A site that mixes exposed strand backbone, nonpolar helix faces and charged loops poses a chemical problem: a binder must cover the greasy surfaces while replacing the hydrogen bonds that polar groups lose as water leaves. Here the site belongs to diphthine synthase, and the binder is a 71-residue minibinder made of strands and loops.

Target sequence: MNKGSLVFIGLGLYDEKDITLKGFEEVKKADKVFAEFYTAKLFGTTLKDIETLIGKKITVLSREKTEKGEVVLDSAEKHYTVFLTAGDPMTATTHVDLRIRAIKRGINTQVVHGCSIVTAVPGLLGLQSYKFGRTTTLVFPDKNYFPTSPYEVIKENKKMGLHTLVLLDVQADKNRYMTANEGMKFLLEMEEKNGGNVLSRDTLVVPGRLHFMEVEALIALAHLPAQLGEKLQKI

Starting binder: SHNRALALIDFDEEDGGDLFVYVSGRGKIVFYYLENDDDKDEVKVSYYDDGYVEEKYYPRGNYTFDYDYDN

The two are predicted to dock like this:
Amino acid sequence: MNKGSLVFIGLGLYDEKDITLKGFEEVKKADKVFAEFYTAKLFGTTLKDIETLIGKKITVLSREKTEKGEVVLDSAEKHYTVFLTAGDPMTATTHVDLRIRAIKRGINTQVVHGCSIVTAVPGLLGLQSYKFGRTTTLVFPDKNYFPTSPYEVIKENKKMGLHTLVLLDVQADKNRYMTANEGMKFLLEMEEKNGGNVLSRDTLVVPGRLHFMEVEALIALAHLPAQLGEKLQKI
Amino acid sequence: SHNRALALIDFDEEDGGDLFVYVSGRGKIVFYYLENDDDKDEVKVSYYDDGYVEEKYYPRGNYTFDYDYDN
């Protein structure tokens, strides 16, 4: 049995105050603290502010070093090692691979969750989480690479009367974070490439798919304009 | 683990409009309601941002959406 540990800790959604009390207590015990910020950025804080809060220096890892895993796993064999992730470490990441590899090496592991955008969106909007289908991630197009799988996920969700959560790409090495404008543009372009009409004309004629209470929640909690709410309920 | 999302809200409606909802990590919410205008070969976008309301029209196939928002 190894003498070290690997603790995955979520940092939550926005600033350094979003770390859980349990996460804070665990990171204070760490001999080594690693983080990645290529899956998300905490827009309300800086690396220095996080380091000041926890009283530890953070070694920020690239995608390559995180996915190879040797730096983290070698440390975790010998030391109480923490791996910080914005949001939740097990949601929309490949970090389960590190977790499995640590267990196979006999390293004691722990996960301390953080608030994820996957749970926060339905909650903030007053929508039920089970009304959301498969989550998908939009990525920036690349030369000869414009995948339409996000459009296909939306299409399948709409067939089932479900909302779609669309995660917006992060290119941290280029300091580029996809905007809502870019996301909508790419989805419309994907529709044109596929020749479909899902986003603008795939209308569900079944009354009540967006339940009365969901529209009321959008108006009351998310400040949906009343005239748009009336339009969504008219059917 | 992403901290910003665009929610496409499924609703029963006859006009073919789409409701996109941006949510940031701090809880900022912006609504985008997209409608086809077949007569003009355009997409109408209604922006709703914390009491600010704007409507813009974009040529179909040229989606240079230009409403700026805070992350």
């Amino acid at each position: 049995m190894n003498k070290g540990s690997l603790v995955f800790i979520g940092l939550g959604l926005y600033d350094e105050k979003d770390i859980t009390l349990k996460g804070f207590e665990e990171v204070k015990k760490a001999d080594k603290v690693f983080a990645e910020f290529y899956t998300a950025k905490l827009f309300g804080t800086t690396l220095k502010d996080i380091e000041t809060l926890i009283g530890k220096k953070i070694t920020v890892l690239s995608r390559e070093k995180t996915e190879k895993g040797e730096v983290v796993l070698d440390s975790a064999e010998k030391h109480y090692t923490v791996f910080l992730t914005a949001g939740d470490p097990m949601t929309a990441t490949t970090h389960v691979d590190l977790r499995i590899r640590a267990i196979k090496r006999g390293i004691n592991t722990q996960v301390v969750h953080g608030c994820s955008i996957v749970t926060a969106v339905p909650g903030l909007l007053g929508l039920q989480s089970y009304k959301f289908g498969r989550t998908t991630t939009l990525v920036f197009p690349d030369k000869n690479y414009f995948p339409t799988s996000p459009y296909e996920v939306i299409k399948e969700n709409k067939k089932m009367g479900l909302h779609t959560l669309v995660l917006l790409d992060v290119q941290a090495d280029k300091n580029r974070y996809m905007t809502a404008n870019e996301g909508m543009k790419f989805l419309l372009e994907m529709e044109e490439k596929n020749g479909g009409n899902v986003l603008s004309r795939d209308t569900l004629v079944v009354p009540g798919r967006l339940h009365f209470m969901e529209v009321e929640a959008l108006i009351a909690l998310a400040h949906l304009p009343a005239q748009l709410g009336e339009k969504l309920q008219k059917i | 683990s992403h901290n910003r999302a665009l929610a496409l809200i499924d609703f029963d409606e006859e006009d073919g409009g789409d409701l996109f909802v941006y949510v940031s990590g701090r809880g900022k919410i912006v609504f985008y309601y997209l409608e086809n205008d077949d007569d003009k070969d355009e997409v109408k976008v209604s922006y709703y941002d914390d009491g600010y309301v704007e409507e813009k029209y974009y040529p179909r196939g040229n989606y240079t959406f230009d409403y700026d928002y805070d992350n």

All structures and outcomes are computed, not measured, with each effect taken from how a prediction model scores one interface against another. Every round edits the best design so far and is compared with it. Edits carry forward only when the variant scores above that design.

## Round 1: D12G, Y22F

This pair scores level with the start. Binder loop residue D12 rests against target V205, whereas glycine makes no lasting contact. On binder strand 2, F22 covers target L168 and A180 just as tyrosine does, suggesting that the hydroxyl is dispensable.

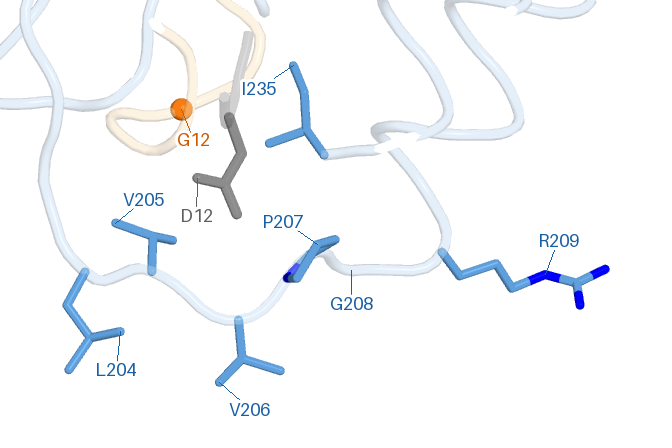
D12G near target V205, V206 and P207, with the old side chain gray, the new residue orange and target residues blue. Here and below, any dashes link polar atoms that lie close in one sampled model; only those that persist from model to model count as bonds in the text.

## Round 2: D12L, F65R

These edits score below the start. Binder position 12 trades target V205 for K231. In another binder loop, F65 lies across target helix residues N181, M184, K185 and L188, and arginine keeps none of these contacts. A charged, flexible chain probably suits this patch poorly, although the two edits are not separated.

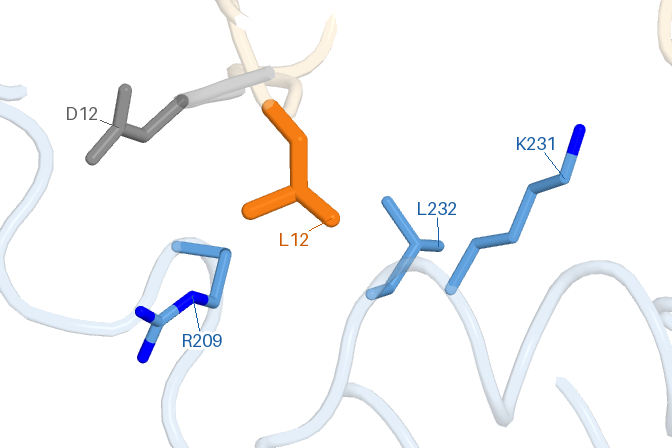
D12L near target R209, K231 and L232, with the old binder laid onto the new pose.

## Round 3: I9M, V21A, Y69Q

The score is essentially unchanged. Binder loop residue M9 keeps target H163 and exchanges L210 for L127 and L218. On binder strand 2, A21 still reaches target L125, while loop residue Q69 stops packing against target A180 but still hydrogen-bonds to its backbone.

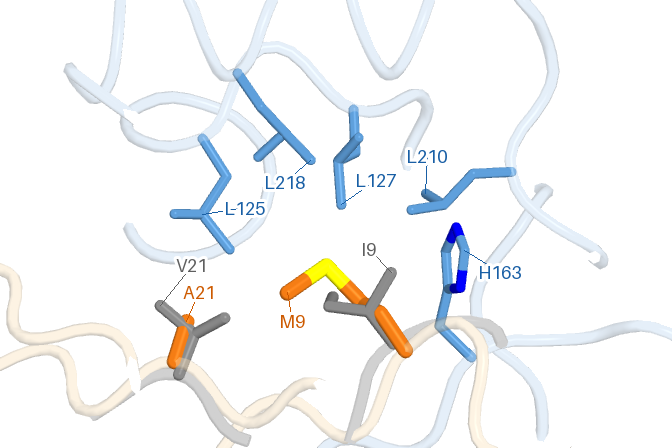
I9M and V21A with target L125, L127, H163, L210 and L218.

## Round 4: G27Y, Y48L

The variant scores below the start. Beforehand, G27 on binder strand 3 grazes target L124, and Y48 on strand 4 covers target P225 and L228. The edited binder cannot be placed reliably, so contacts cannot explain the drop.

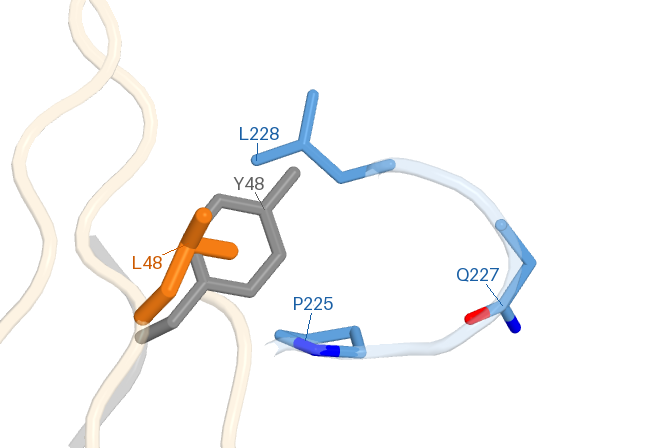
Y48L beside target P225, Q227 and L228.

## Round 5: E13S, Y69V

Together these loop edits score above the start, and both carry forward. Binder E13 only brushes target T203 and I235, while binder Y69 contacts target T179 and A180. Neither replacement holds a steady contact. Binder L19 newly meets target L232, but the contacts offer no clear reason for the gain.

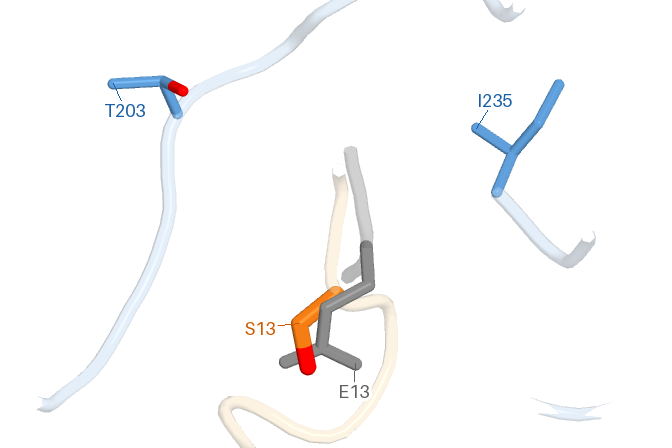
E13S near target T203 and I235.

## Round 6: D18T, Y67F, V69Y

This set scores above the round 5 design and becomes the best design so far. On binder strand 2, D18 only leans on target L199, whereas threonine packs against L199 and S200 and hydrogen-bonds to their backbone. Its hydroxyl can donate a hydrogen bond, which a carboxylate cannot.

Binder F67 keeps its backbone bond to target N181, and the restored Y69 regains target A180. Binder R4 also adds bonds to the backbone of target L168 and D169. The extra hydrogen bonding may explain the gain, but no single edit can be credited.

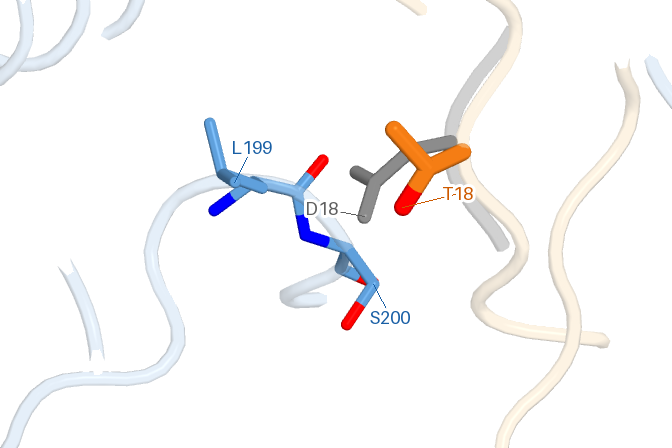
D18T beside target L199 and S200.

## Round 7: T18Q, R26W

The result scores about the same as the round 6 design. Binder Q18 gives up threonine's backbone partners for a hydrogen bond to target K158. In a binder loop, W26 retains target Y14 and adds F43. Gains and losses may cancel.

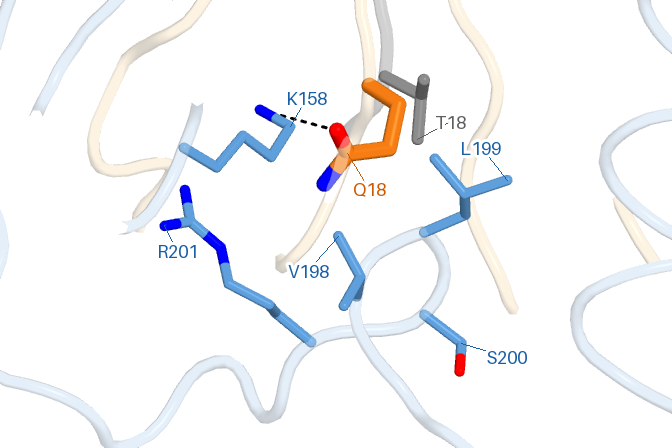
T18Q with target K158, L199 and S200.

## Round 8: L6Q, F31H, F67L

These three score below the best design so far. On binder strand 1, L6 packs against target A180, G183 and M184. Glutamine keeps the backbone pairing with target V166 but packs against A180 alone, and its amide may be ill suited to this nonpolar spot. Binder H31 and L67 preserve their predecessors' contacts, with H31 adding a bond to the backbone of target A222, so suspicion falls tentatively on position 6.

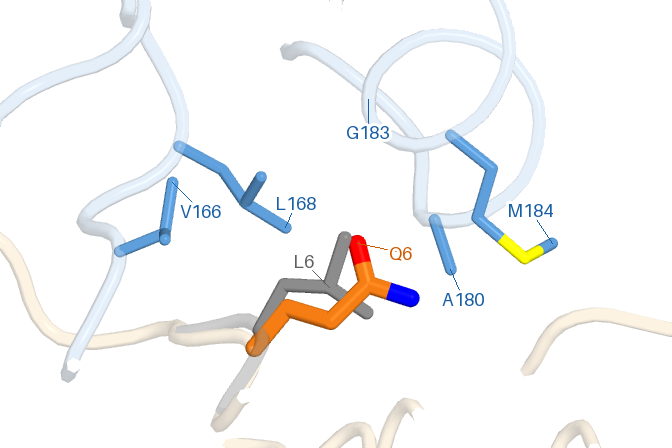
L6Q among target V166, A180, G183 and M184.

## Round 9: L8N, G16K, F20V

This variant scores far below the best design so far. Before editing, L8 on binder strand 1 touches target I154 and pairs with the T164 backbone, while F20 on strand 2 covers target M184 and L187. Binder loop residue G16 hardly meets the target. Lost nonpolar packing is a plausible cause, but there is no trustworthy new pose to check.

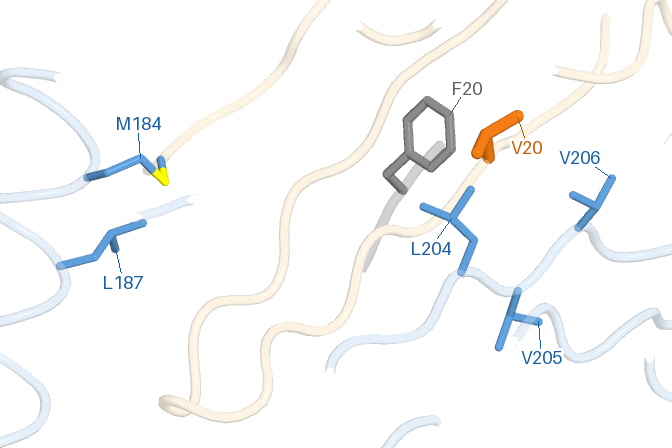
F20V near target M184, L187 and V206.

## Round 10: D10N, F11Y

The score stays about where it was. Binder loop residue N10 loses aspartate's salt bridge to target K158 but retains the packing and backbone bond around target H163. Binder Y11 covers target L210 and L232 as phenylalanine does. The charge at position 10 appears optional.

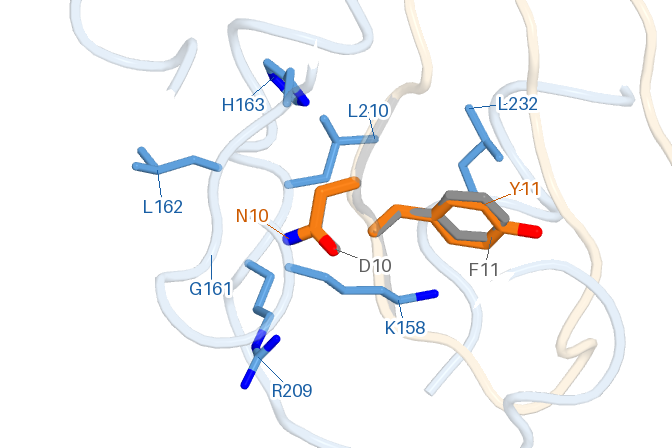
D10N and F11Y with target K158, H163, L210 and L232.

## Round 11: D10S, Y63K

These edits score on a par with the best design so far. Binder S10 also lacks the salt bridge, but hydrogen-bonds to target L162 and H163. Binder loop residue K63 keeps tyrosine's packing on target K185 and L188 and turns the hydrogen bond with E192 into a salt bridge. Lysine's hydrocarbon stem may stand in for the ring.

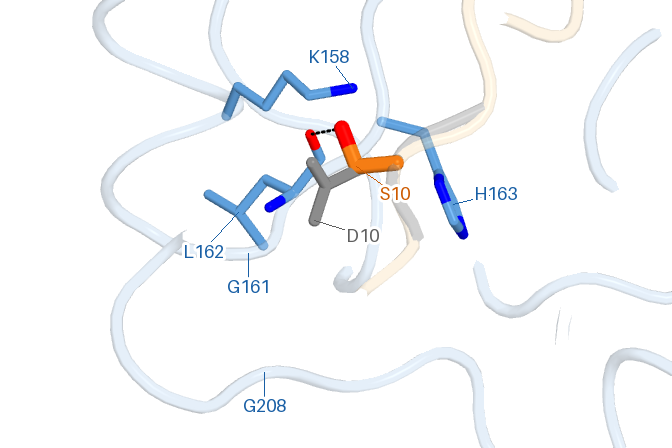
D10S beside target K158, L162 and H163.

## Round 12: Y32F, N36F

The pair scores above the round 6 design, and both edits are kept. On binder strand 3, F32 covers target A180 and M184 as before, now without a hydroxyl. Binder N36 only skims target S200, whereas phenylalanine packs against both S200 and L188.

Broader nonpolar coverage of this helix is a reasonable explanation, though neither edit is tested alone. Binder S13 and E14 also gain hydrogen bonds to the backbone of target K231 and K234, respectively.

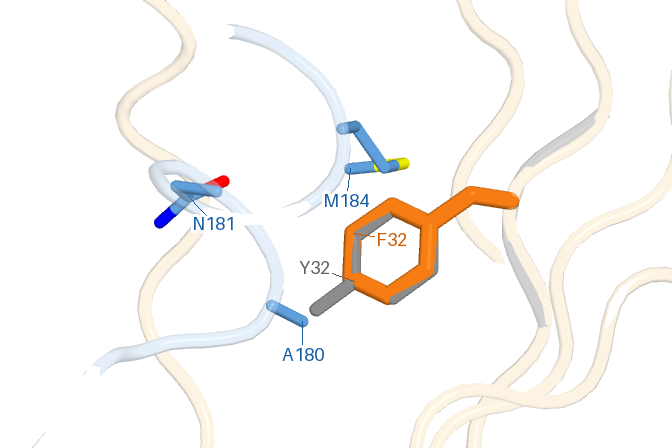
Y32F with target A180, N181 and M184.

## Round 13: S24N, F65H

This combination scores far below the round 12 design. Position 24 on binder strand 2 grazes target I117 either way. Binder H65, however, keeps only target N181, losing M184, K185 and L188. That loss is the likelier cause, suggesting that a smaller, polar ring cannot replace phenylalanine here.

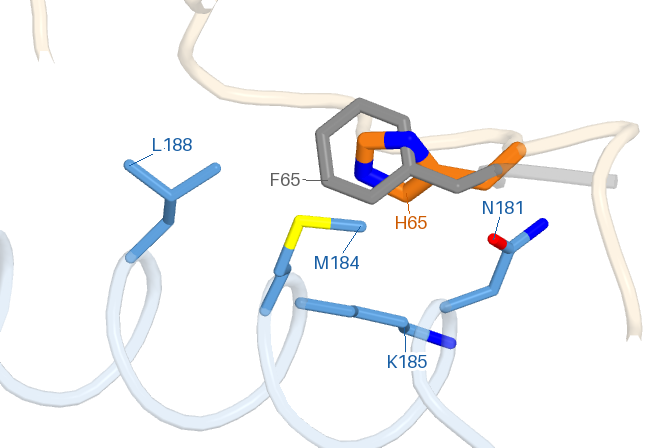
F65H beside target N181, M184, K185 and L188.

## Round 14: L6Y, D38K, F65Q

With these edits, the binder scores far below the best design so far. Its Y6 stays paired with target V166 and adds bonds to the backbone of A180 and M184. In a binder loop, K38 removes a like-charge encounter with target D202 but loses a backbone bond to it. Binder Q65 all but leaves the target helix, echoing the other polar replacements there, although any of the three edits may contribute.

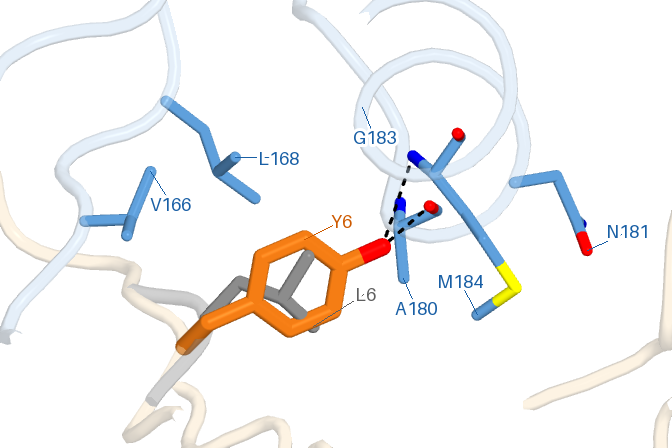
L6Y among target V166, L168, A180 and M184.

## Round 15: F31L, G61E

There is no appreciable change in score. On binder strand 3, L31 keeps target L224 but lets go of A222 and H223, so the full ring seems unnecessary. Binder loop position 61 remains at the fringe of target E192.

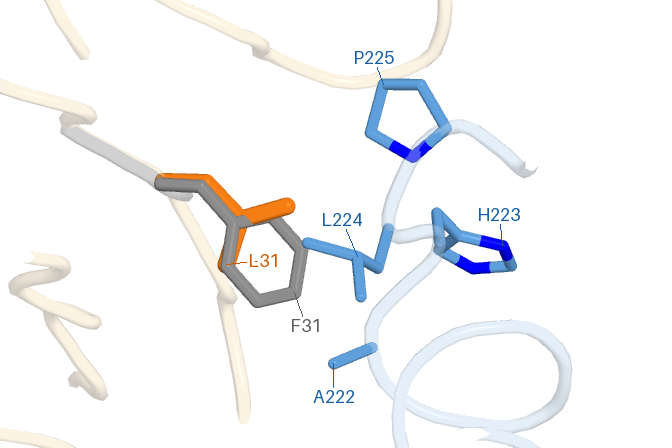
F31L near target A222, H223 and L224.

## Round 16: E14D, Y33L

The two edits score far below the best design so far. Binder loop residue E14 pairs with the backbone of target K234 and packs against K234 and I235, while the shorter aspartate holds no steady contact. On binder strand 3, L33 still meets target L228 and K231. The binder also adopts a different pose, making the cause hard to assign.

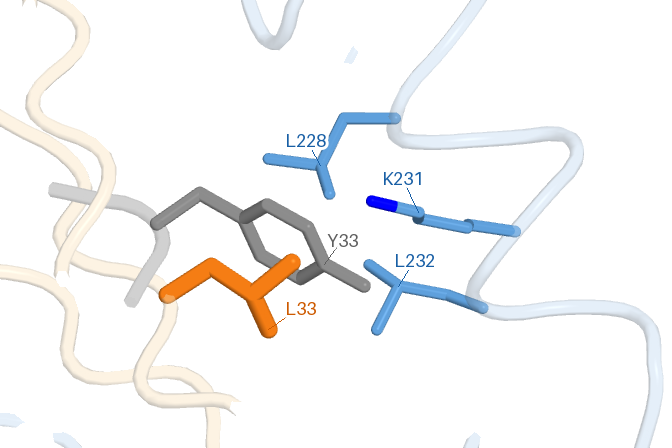
Y33L with target L228, K231 and L232.

## What the target wants

The round 12 design is the overall best. It carries E13S, D18T, Y32F, N36F and Y67F, scores far above the start and has a confidently predicted interface.

Final binder: SHNRALALIDFDSEDGGTLFVYVSGRGKIVFFYLEFDDDKDEVKVSYYDDGYVEEKYYPRGNYTFDFDYDN

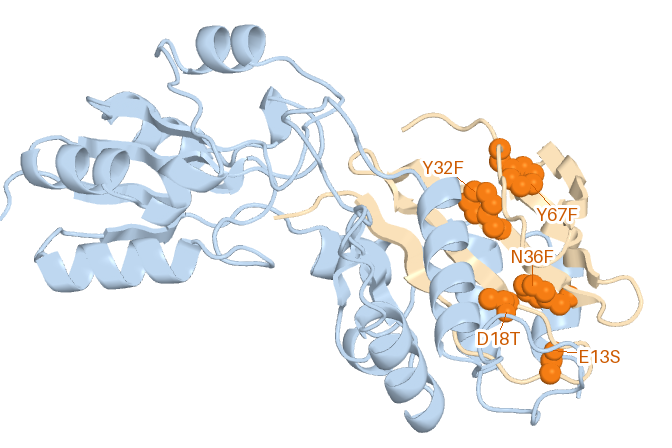
The whole final complex, with the target pale blue, the binder pale orange and side chains that differ from the start as orange spheres.

The predictions favor nonpolar cover for the target helix from A180 to L188, supplied by binder L6 and by phenylalanines at 20, 32, 36 and 65. They also favor hydrogen bonds to the target backbone: binder R4, L6 and L8 pair with target L168, V166 and T164, and binder T18 bonds to target L199. Binder E14 and Y33, which engage the target's C-terminal end, are best retained together.

There is more latitude at binder position 10, where neutral polar residues serve, at 31, which accepts leucine, and at 63, which accepts lysine. Because edits always come in groups, these assignments remain inferences. The most consistent warning is against polar or charged residues at binder position 65, since every variant carrying one scores lower. The predictions also disfavor the combinations that put polar side chains at binder positions 6 or 8, shrink F20, or replace G27 and Y48 together.